# Designing a minibinder against human Mucin-6

Mucin-6 (MUC6) is a gel-forming mucin that helps protect the stomach lining. The site considered here combines nonpolar side chains from strands and a helix with loops carrying aspartate, arginines and methionine.

Target sequence: GHCSLEGGSFVTTFDARPYRFHGTCTYILLQSPQLPEDGALMAVYDKSGVSHSETSLVAVVYLSRQDKIVISQDEVVTNNGEAKWLPYKTRNITVFRQTSTHLQMATSFGLELVVQLRPIFQAYVTVGPQFRGQTRGLCGNFNGDTTDDFTTSMGIAEGTASLFVDSWRAGNCPAALERETDPCS

Starting binder, a helical protein of 112 residues: DIREEVKKLLEEARKLIEEAKKAGDLEAVRLLFEAVWTLILALKTGDPEKISEALLKVSEALIEAAEKLGDPEAVEKLLEAQELLRKALEENNPELIKEAIKLIKEAAELLG

Modelled complex:
């Protein structure tokens, strides 16, 4: 399964459903029982500095009970707040420079992350077949059906990307007026 | 009846997720999202065993939050809820599940 986070806040889910959103927050990309130590992959978006409606990916975070690995657009990789020299290896995770413009996080549990640092900060998430039907977050549920990829964190399938993306916010974000849009509106 | 009590607990958990986001507590948010999802899936099955297992997971997430806040009353309620859930699983007794949910809701209210 492949999920991509490309310029202009474009996302393509594991089921190949494309969408775009405008947000400045940390979001859950992927949680699954296949990720050890209650792991989650998260994406951080911020304003691109041109227009307040334009946002772009600025970091990717893998968080578990053991690790908090951050790969940010400033090209620094940290784990639990400490900068790490590449290649960096834990028991189950290796982070290395694939090319002058790309970093890769490879794992023993079927998750692979490739981060393009330049010219635009982008991320590509690959999961093995064991993840099928067992994912949730911005990358969707990987069940072969695009109609329910917009399932919110409370288990409700939505027809619009904005309500779905909003439900997966995991950080303290400036209120985007809330729209209040969430099922109450 | 258990279904309605679980739905009330999910609303309390949603409030705690919002508080964790405001506090910048990414660990709490991660664990609560996982626990809430597990409970939602269990509720769809209607299986008391799966609901009990999911409630044990919710209790674990809340214990971690309660320990960070230094709230021993919330921790005690959550530990008691876990004992009731384990007993409910052994005895196949859904009334113990209702008692456990009440304790978990009370602990969540103390933390929010």
């Amino acid at each position: 399964g492949h999920c991509s986070l490309e310029g202009g806040s474009f996302v393509t889910t594991f089921d190949a459903r494309p969408y775009r959103f405008h947000g400045t927050c940390t979001y859950i990309l992927l949680q699954s029982p296949q990720l050890p130590e209650d792991g989650a992959l998260m994406a951080v978006y911020d304003k691109s500095g041109v227009s307040h409606s334009e946002t772009s990916l600025v970091a990717v975070v893998y968080l578990s009970r053991q690790d908090k690995i951050v790969i940010s657009q400033d090209e620094v990789v940290t784990n639990n707040g400490e900068a790490k020299w590449l290649p960096y290896k834990t028991r189950n995770i290796t982070v290395f420079r694939q090319t002058s413009t790309h970093l890769q996080m490879a794992t023993s549990f079927g998750l692979e992350l490739v981060v393009q640092l330049r010219p635009i900060f982008q991320a590509y998430v690959t999961v093995g077949p064991q993840f099928r039907g067992q994912t949730r977050g911005l990358c969707g549920n990987f069940n072969g059906d695009t109609t329910d990829d917009f399932t919110t964190s409370m288990g409700i399938a939505e027809g619009t990307a904005s309500l779905f993306v909003d439900s997966w916010r995991a950080g303290n974000c400036p209120a985007a007026l809330e729209r209040e849009t969430d099922p109450c509106s | 009846d258990i279904r309605e009590e679980v739905k009330k607990l999910l609303e309390e958990a949603r409030k705690l997720i919002e508080e964790a986001k405001k506090a910048g507590d990414l660990e709490a948010v991660r664990l609560l999202f996982e626990a809430v999802w597990t409970l939602i899936l269990a509720l769809k099955t209607g299986d008391p065993e799966k609901i009990s297992e999911a409630l044990l997971k919710v209790s674990e997430a809340l214990i971690e939050a309660a320990e960070k806040l230094g709230d021993p009353e919330a921790v005690e309620k959550l530990l008691e809820a876990q004992e009731l859930l384990r007993k409910a699983l052994e005895e196949n007794n859904p009334e113990l599940i209702k008692e456990a949910i009440k304790l978990i809701k009370e602990a969540a209210e103390l933390l929010g």

Every structure and binding outcome here comes from computation, not experiment. Each variant is made from, and compared with, the best design so far. MUC6 residues are marked "target"; all others belong to the binder.

## Helix 2 and its surroundings

Does Phe33Gln/Glu64Asp help or harm binding?

Result: Neither, really; predicted binding is about the same. Phe33 rests against target Ile28, Ser153, Trp168, Arg169 and Ala170. Glutamine still meets target Ile28 and Trp168, and hydrogen-bonds to the backbone of target Ser153. On helix 3, the shorter Asp64 loses the salt bridge to target Arg65. Gains may offset losses, and neither substitution is kept.

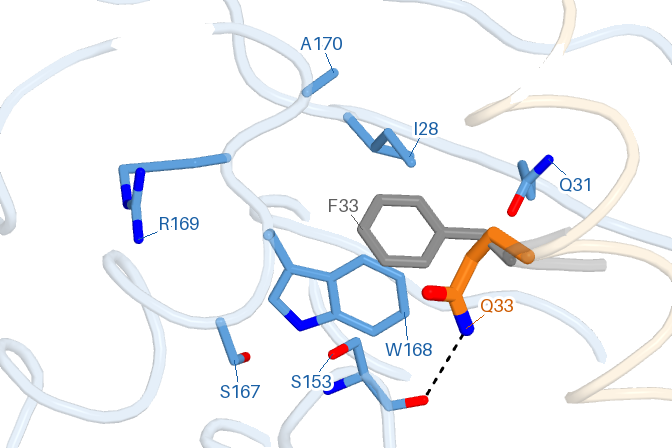
Phe33Gln near target Ile28, Ser153 and Trp168, with the old side chain gray, the new one orange and target residues blue. Throughout, dashed lines are the polar contacts of just the one model drawn; only those that persist from model to model count as bonds in the text.

True or false: Glu34Thr/Leu41Glu binds less tightly than the best design so far?

Result: False; it is predicted to bind more tightly. Glu34 sits close to target Asp38, another negative charge, whereas neutral Thr34 hydrogen-bonds to target Gln31. Relief of repulsion is plausible, but Glu41 may also contribute, although position 41 has no lasting target contact before or after. Both substitutions carry forward.

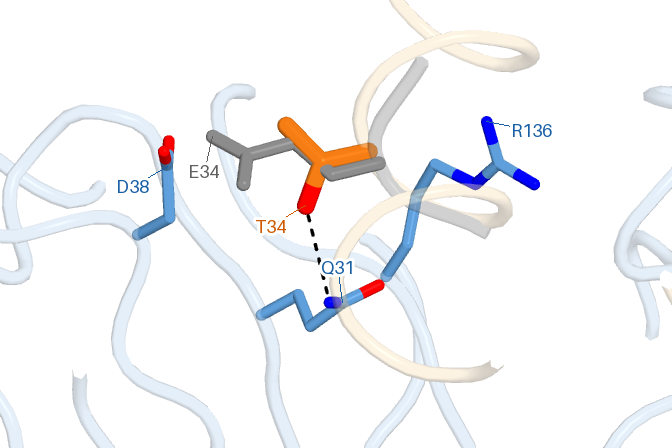
Glu34Thr with target Gln31, Asp38 and Arg136.

What's the verdict on Thr34Glu/Ile40Phe?

Result: Unfavorable, with far weaker predicted binding. Glu34 gives up the hydrogen bond to target Gln31 and returns a negative charge beside target Asp38. Phe40 lies against target Met154, as isoleucine does, but its larger ring may fit poorly. Either change could be responsible, and both are dropped.

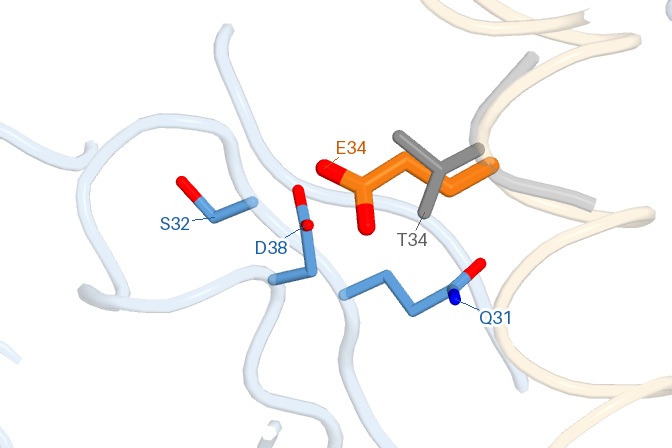
Thr34Glu with target Gln31, Ser32 and Asp38.

After Trp37Gln/Ile40Thr, does the binder hold the target more or less avidly?

Result: Less avidly, the model suggests. Trp37 spreads across target Gln31 to Pro33 and Gln134 to Arg136, while glutamine retains only target Arg136. The smaller, polar Thr40 loses hold of target Met154. Reduced packing at both places probably explains the decline, so Trp37 and Ile40 stay.

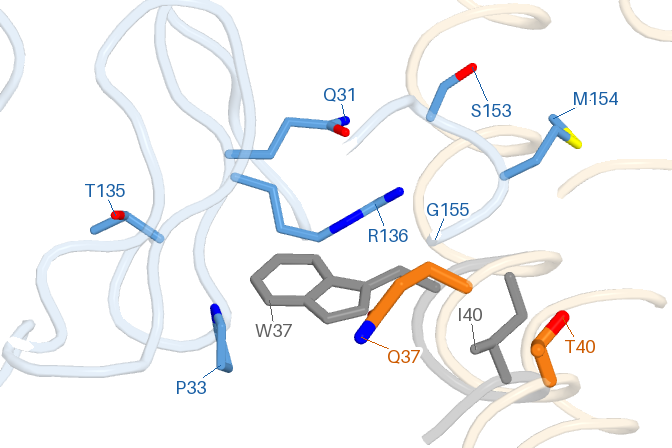
Trp37Gln/Ile40Thr with target Pro33, Arg136 and Met154.

Should Phe33Ser/Trp37Tyr be considered a gain-of-binding variant?

Result: No, it loses predicted binding. Little Ser33 only grazes the target, giving up the phenyl ring's packing against target Ile28, Ser153 and Trp168. Tyr37 reaches target Pro33 and Arg136 but misses tryptophan's other partners. These smaller side chains seem to cover the site less well, and neither is adopted.

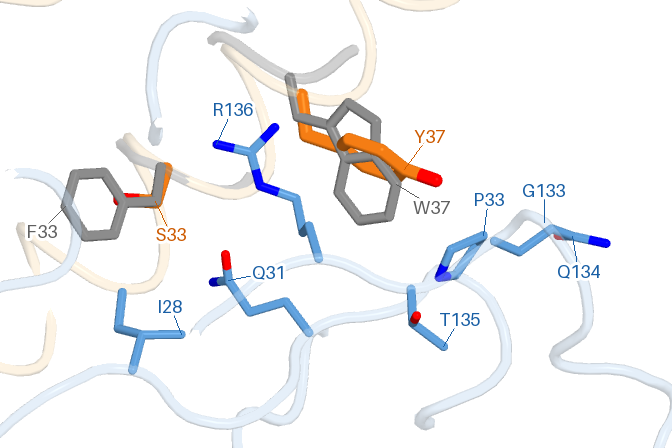
Phe33Ser/Trp37Tyr with target Ile28, Pro33 and Arg136.

Does Thr34Glu/Leu62Phe reduce binding to the target?

Result: No, it increases modelled binding. Glu34 again trades the hydrogen bond to target Gln31 for a like charge near target Asp38, which hardly explains a gain. Position 62, on helix 3, has no stable target contact with either side chain, but Phe33 now also touches target Arg169 and Ala170. Phe62 may act indirectly, by adjusting how the helices pack. Both substitutions are kept. Since Glu34 is tolerated here, Phe40 becomes the likelier cause of the earlier large loss.

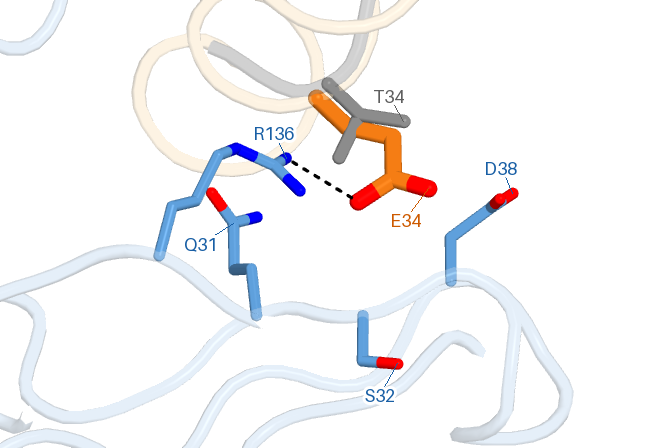
Thr34Glu with target Gln31, Asp38 and Arg136.

## Helix 1 and the target loops

Is Leu10Ile a help or a harm to binding?

Result: Neither; computed binding stays about level. Both isomers merely brush target Met154, so moving the side chain's branch probably changes little at the interface. Leu10 remains.

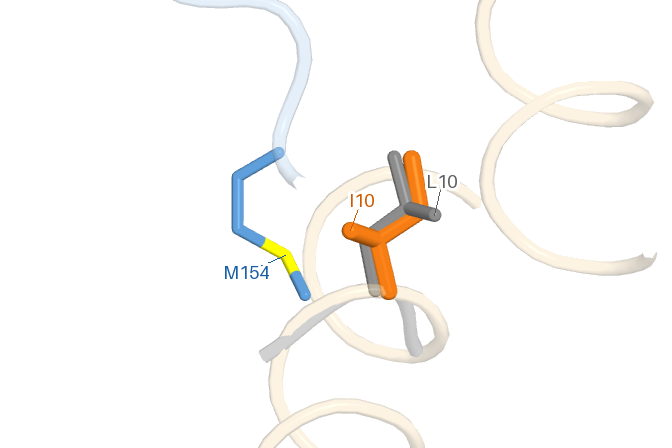
Leu10Ile beside target Met154.

True or false: Lys22Arg/Phe62Leu binds less tightly than the best design so far?

Result: True, it is expected to bind less tightly. Lys22 scarcely reaches target Asn172, whereas Arg22 hydrogen-bonds to it through its own backbone. Position 62 still lacks a lasting target contact, and the salt bridge to target Arg65 passes from Glu60 to Glu64. These contacts do not explain the loss, which may reflect removal of Phe62. The variant is set aside.

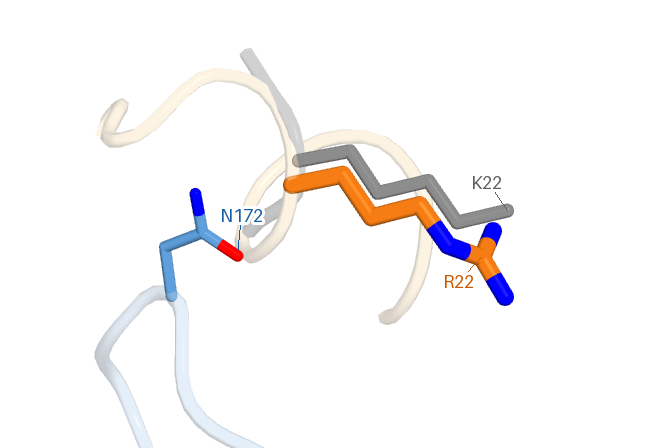
Lys22Arg beside target Asn172.

## Helix 2 and the target strand around Leu63

What's the verdict on Glu27Arg/Phe62Leu?

Result: Mildly unfavorable, with slightly weaker predicted binding. Glu27 makes only glancing contact, while Arg27 lies against target Leu63 and Arg65 and hydrogen-bonds to the backbone of target Ser64. However, nearby Leu26 loses target Leu63, and Arg30 exchanges some partners. Both variants that remove Phe62 fare worse, hinting that the ring matters, though neither isolates it. Glu27 and Phe62 stay.

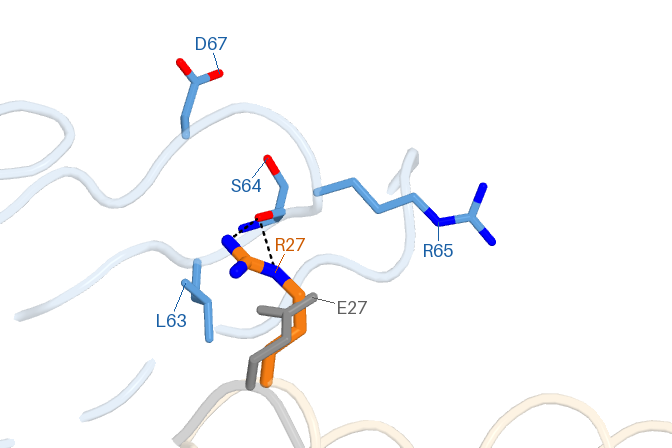
Glu27Arg with target Leu63, Ser64 and Arg65.

After Glu27Gln/Glu34Asn/Val36Ile, is the target bound more or less avidly?

Result: More avidly, by prediction. Gln27 turns a marginal contact into packing against target Leu63 and a hydrogen bond to the backbone of target Ser64. Asn34 replaces the like charge beside target Asp38 with a hydrogen bond to it. Ile36 meets target Met154 as valine does, with one more carbon. Amides can donate hydrogen bonds where carboxylates cannot, which probably suits these oxygen partners, but the credit cannot be divided. All three carry forward.

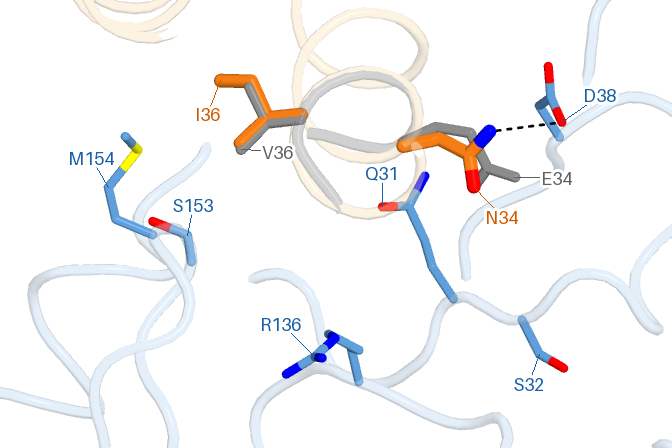
Glu34Asn/Val36Ile with target Gln31, Asp38 and Met154.

## The interface rim and supporting helices

Does Glu5Leu/Thr38Met/Lys105Ala count as a gain-of-binding variant?

Result: No, its computed effect is neutral. These positions, on helices 1, 2 and 5, have no persistent target contact before or after, so making them less polar presumably offers the target little. None is retained.

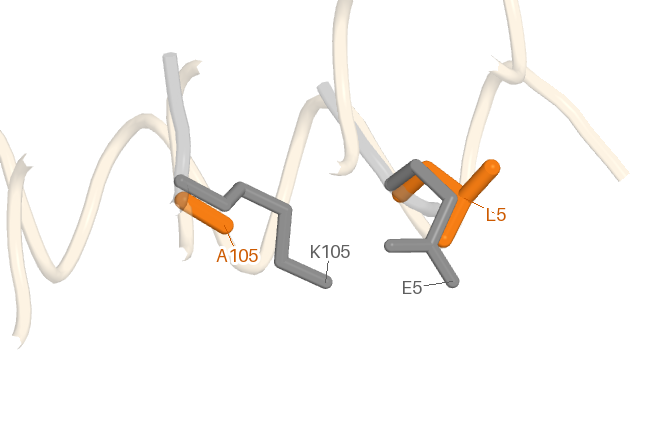
Glu5Leu/Lys105Ala, with no target residue near enough to draw.

Does Ile17Leu/Leu69Arg reduce binding?

Result: No, predicted binding holds. Neither position 17 on helix 1 nor position 69 on helix 3 consistently touches the target in either form, which may be why even a new charge is tolerated. The best design so far is unchanged.

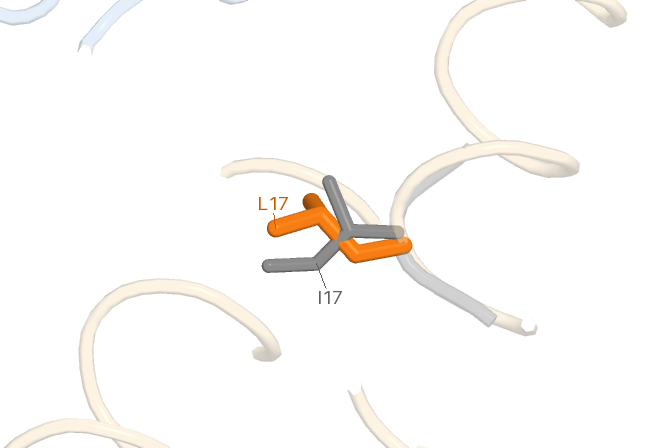
Ile17Leu, with no target residue within drawing range.

Plainly, does Glu60Trp help or harm binding?

Result: Neither, according to the model. Glu60, on helix 3, forms a salt bridge with target Arg65 but also sits near negative target Asp38. Tryptophan only skims both. Losing an attraction and a repulsion together may roughly cancel, and Glu60 stays.

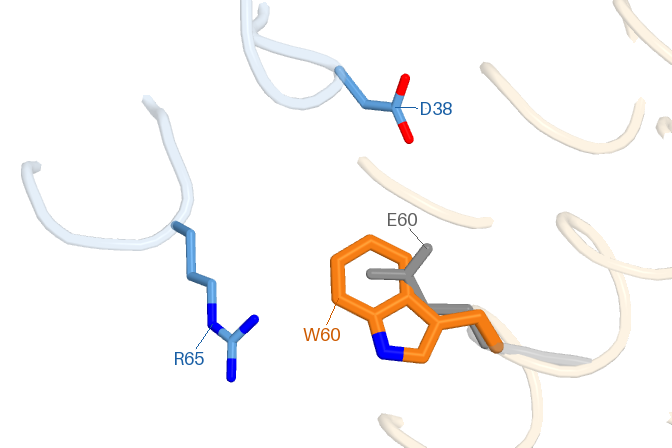
Glu60Trp with target Asp38 and Arg65.

True or false: Val58Leu/Lys105Ala binds less tightly than the best design so far?

Result: False; predicted binding is roughly equal. Old and new side chains alike, on helices 3 and 5, form no lasting contact with the target, consistent with the small effect. Neither substitution is kept.

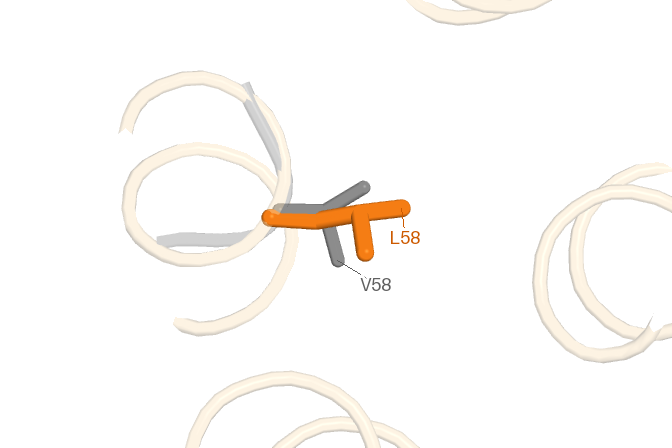
Val58Leu, with no target residue close enough to show.

## The whole interface

The overall best design carries Glu27Gln/Glu34Asn/Val36Ile/Leu41Glu/Leu62Phe. It is predicted to bind far better than the starting binder, and its interface is modelled with confidence.

Final sequence: DIREEVKKLLEEARKLIEEAKKAGDLQAVRLLFNAIWTLIEALKTGDPEKISEALLKVSEAFIEAAEKLGDPEAVEKLLEAQELLRKALEENNPELIKEAIKLIKEAAELLG

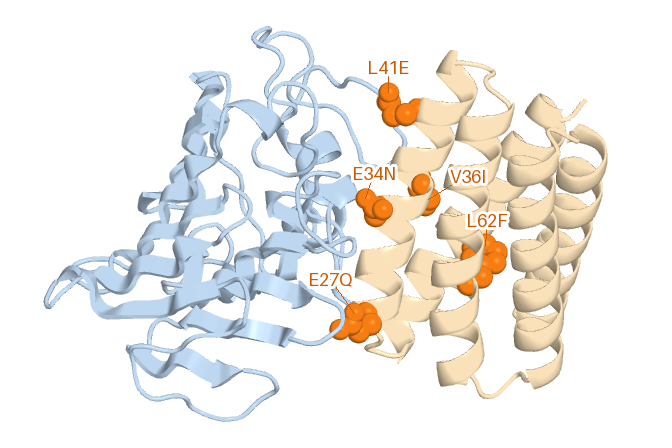
The final complex, with the target pale blue, the binder pale orange and side chains that differ from the start as orange spheres.

The predictions favor an interface carried by helix 2. Large aromatics suit its center: Phe33 against target Ile28 and Trp168, and Trp37 against target Pro33 and Arg136, although glutamine appears tolerable at 33. Aliphatic Ile36 and Ile40 meet target Met154, while Leu26 and Val29 meet target Ala170. Hydrogen-bond donors suit the polar partners: Gln27 and Arg30 for the target backbone, and Asn34 for target Asp38.

Alongside, Lys21 hydrogen-bonds to the backbone of target Arg169, and Lys57 and Glu60 pair with target Asp38 and Arg65, respectively, though Glu60 is replaceable. The roles of positions 21, 26, 29, 30 and 57 rest on modelled contacts alone.

With the caution that these lessons come from combined substitutions, the predictions favor keeping Phe62 and avoiding serine at 33, smaller replacements for Trp37, and aromatic or small polar residues at 40.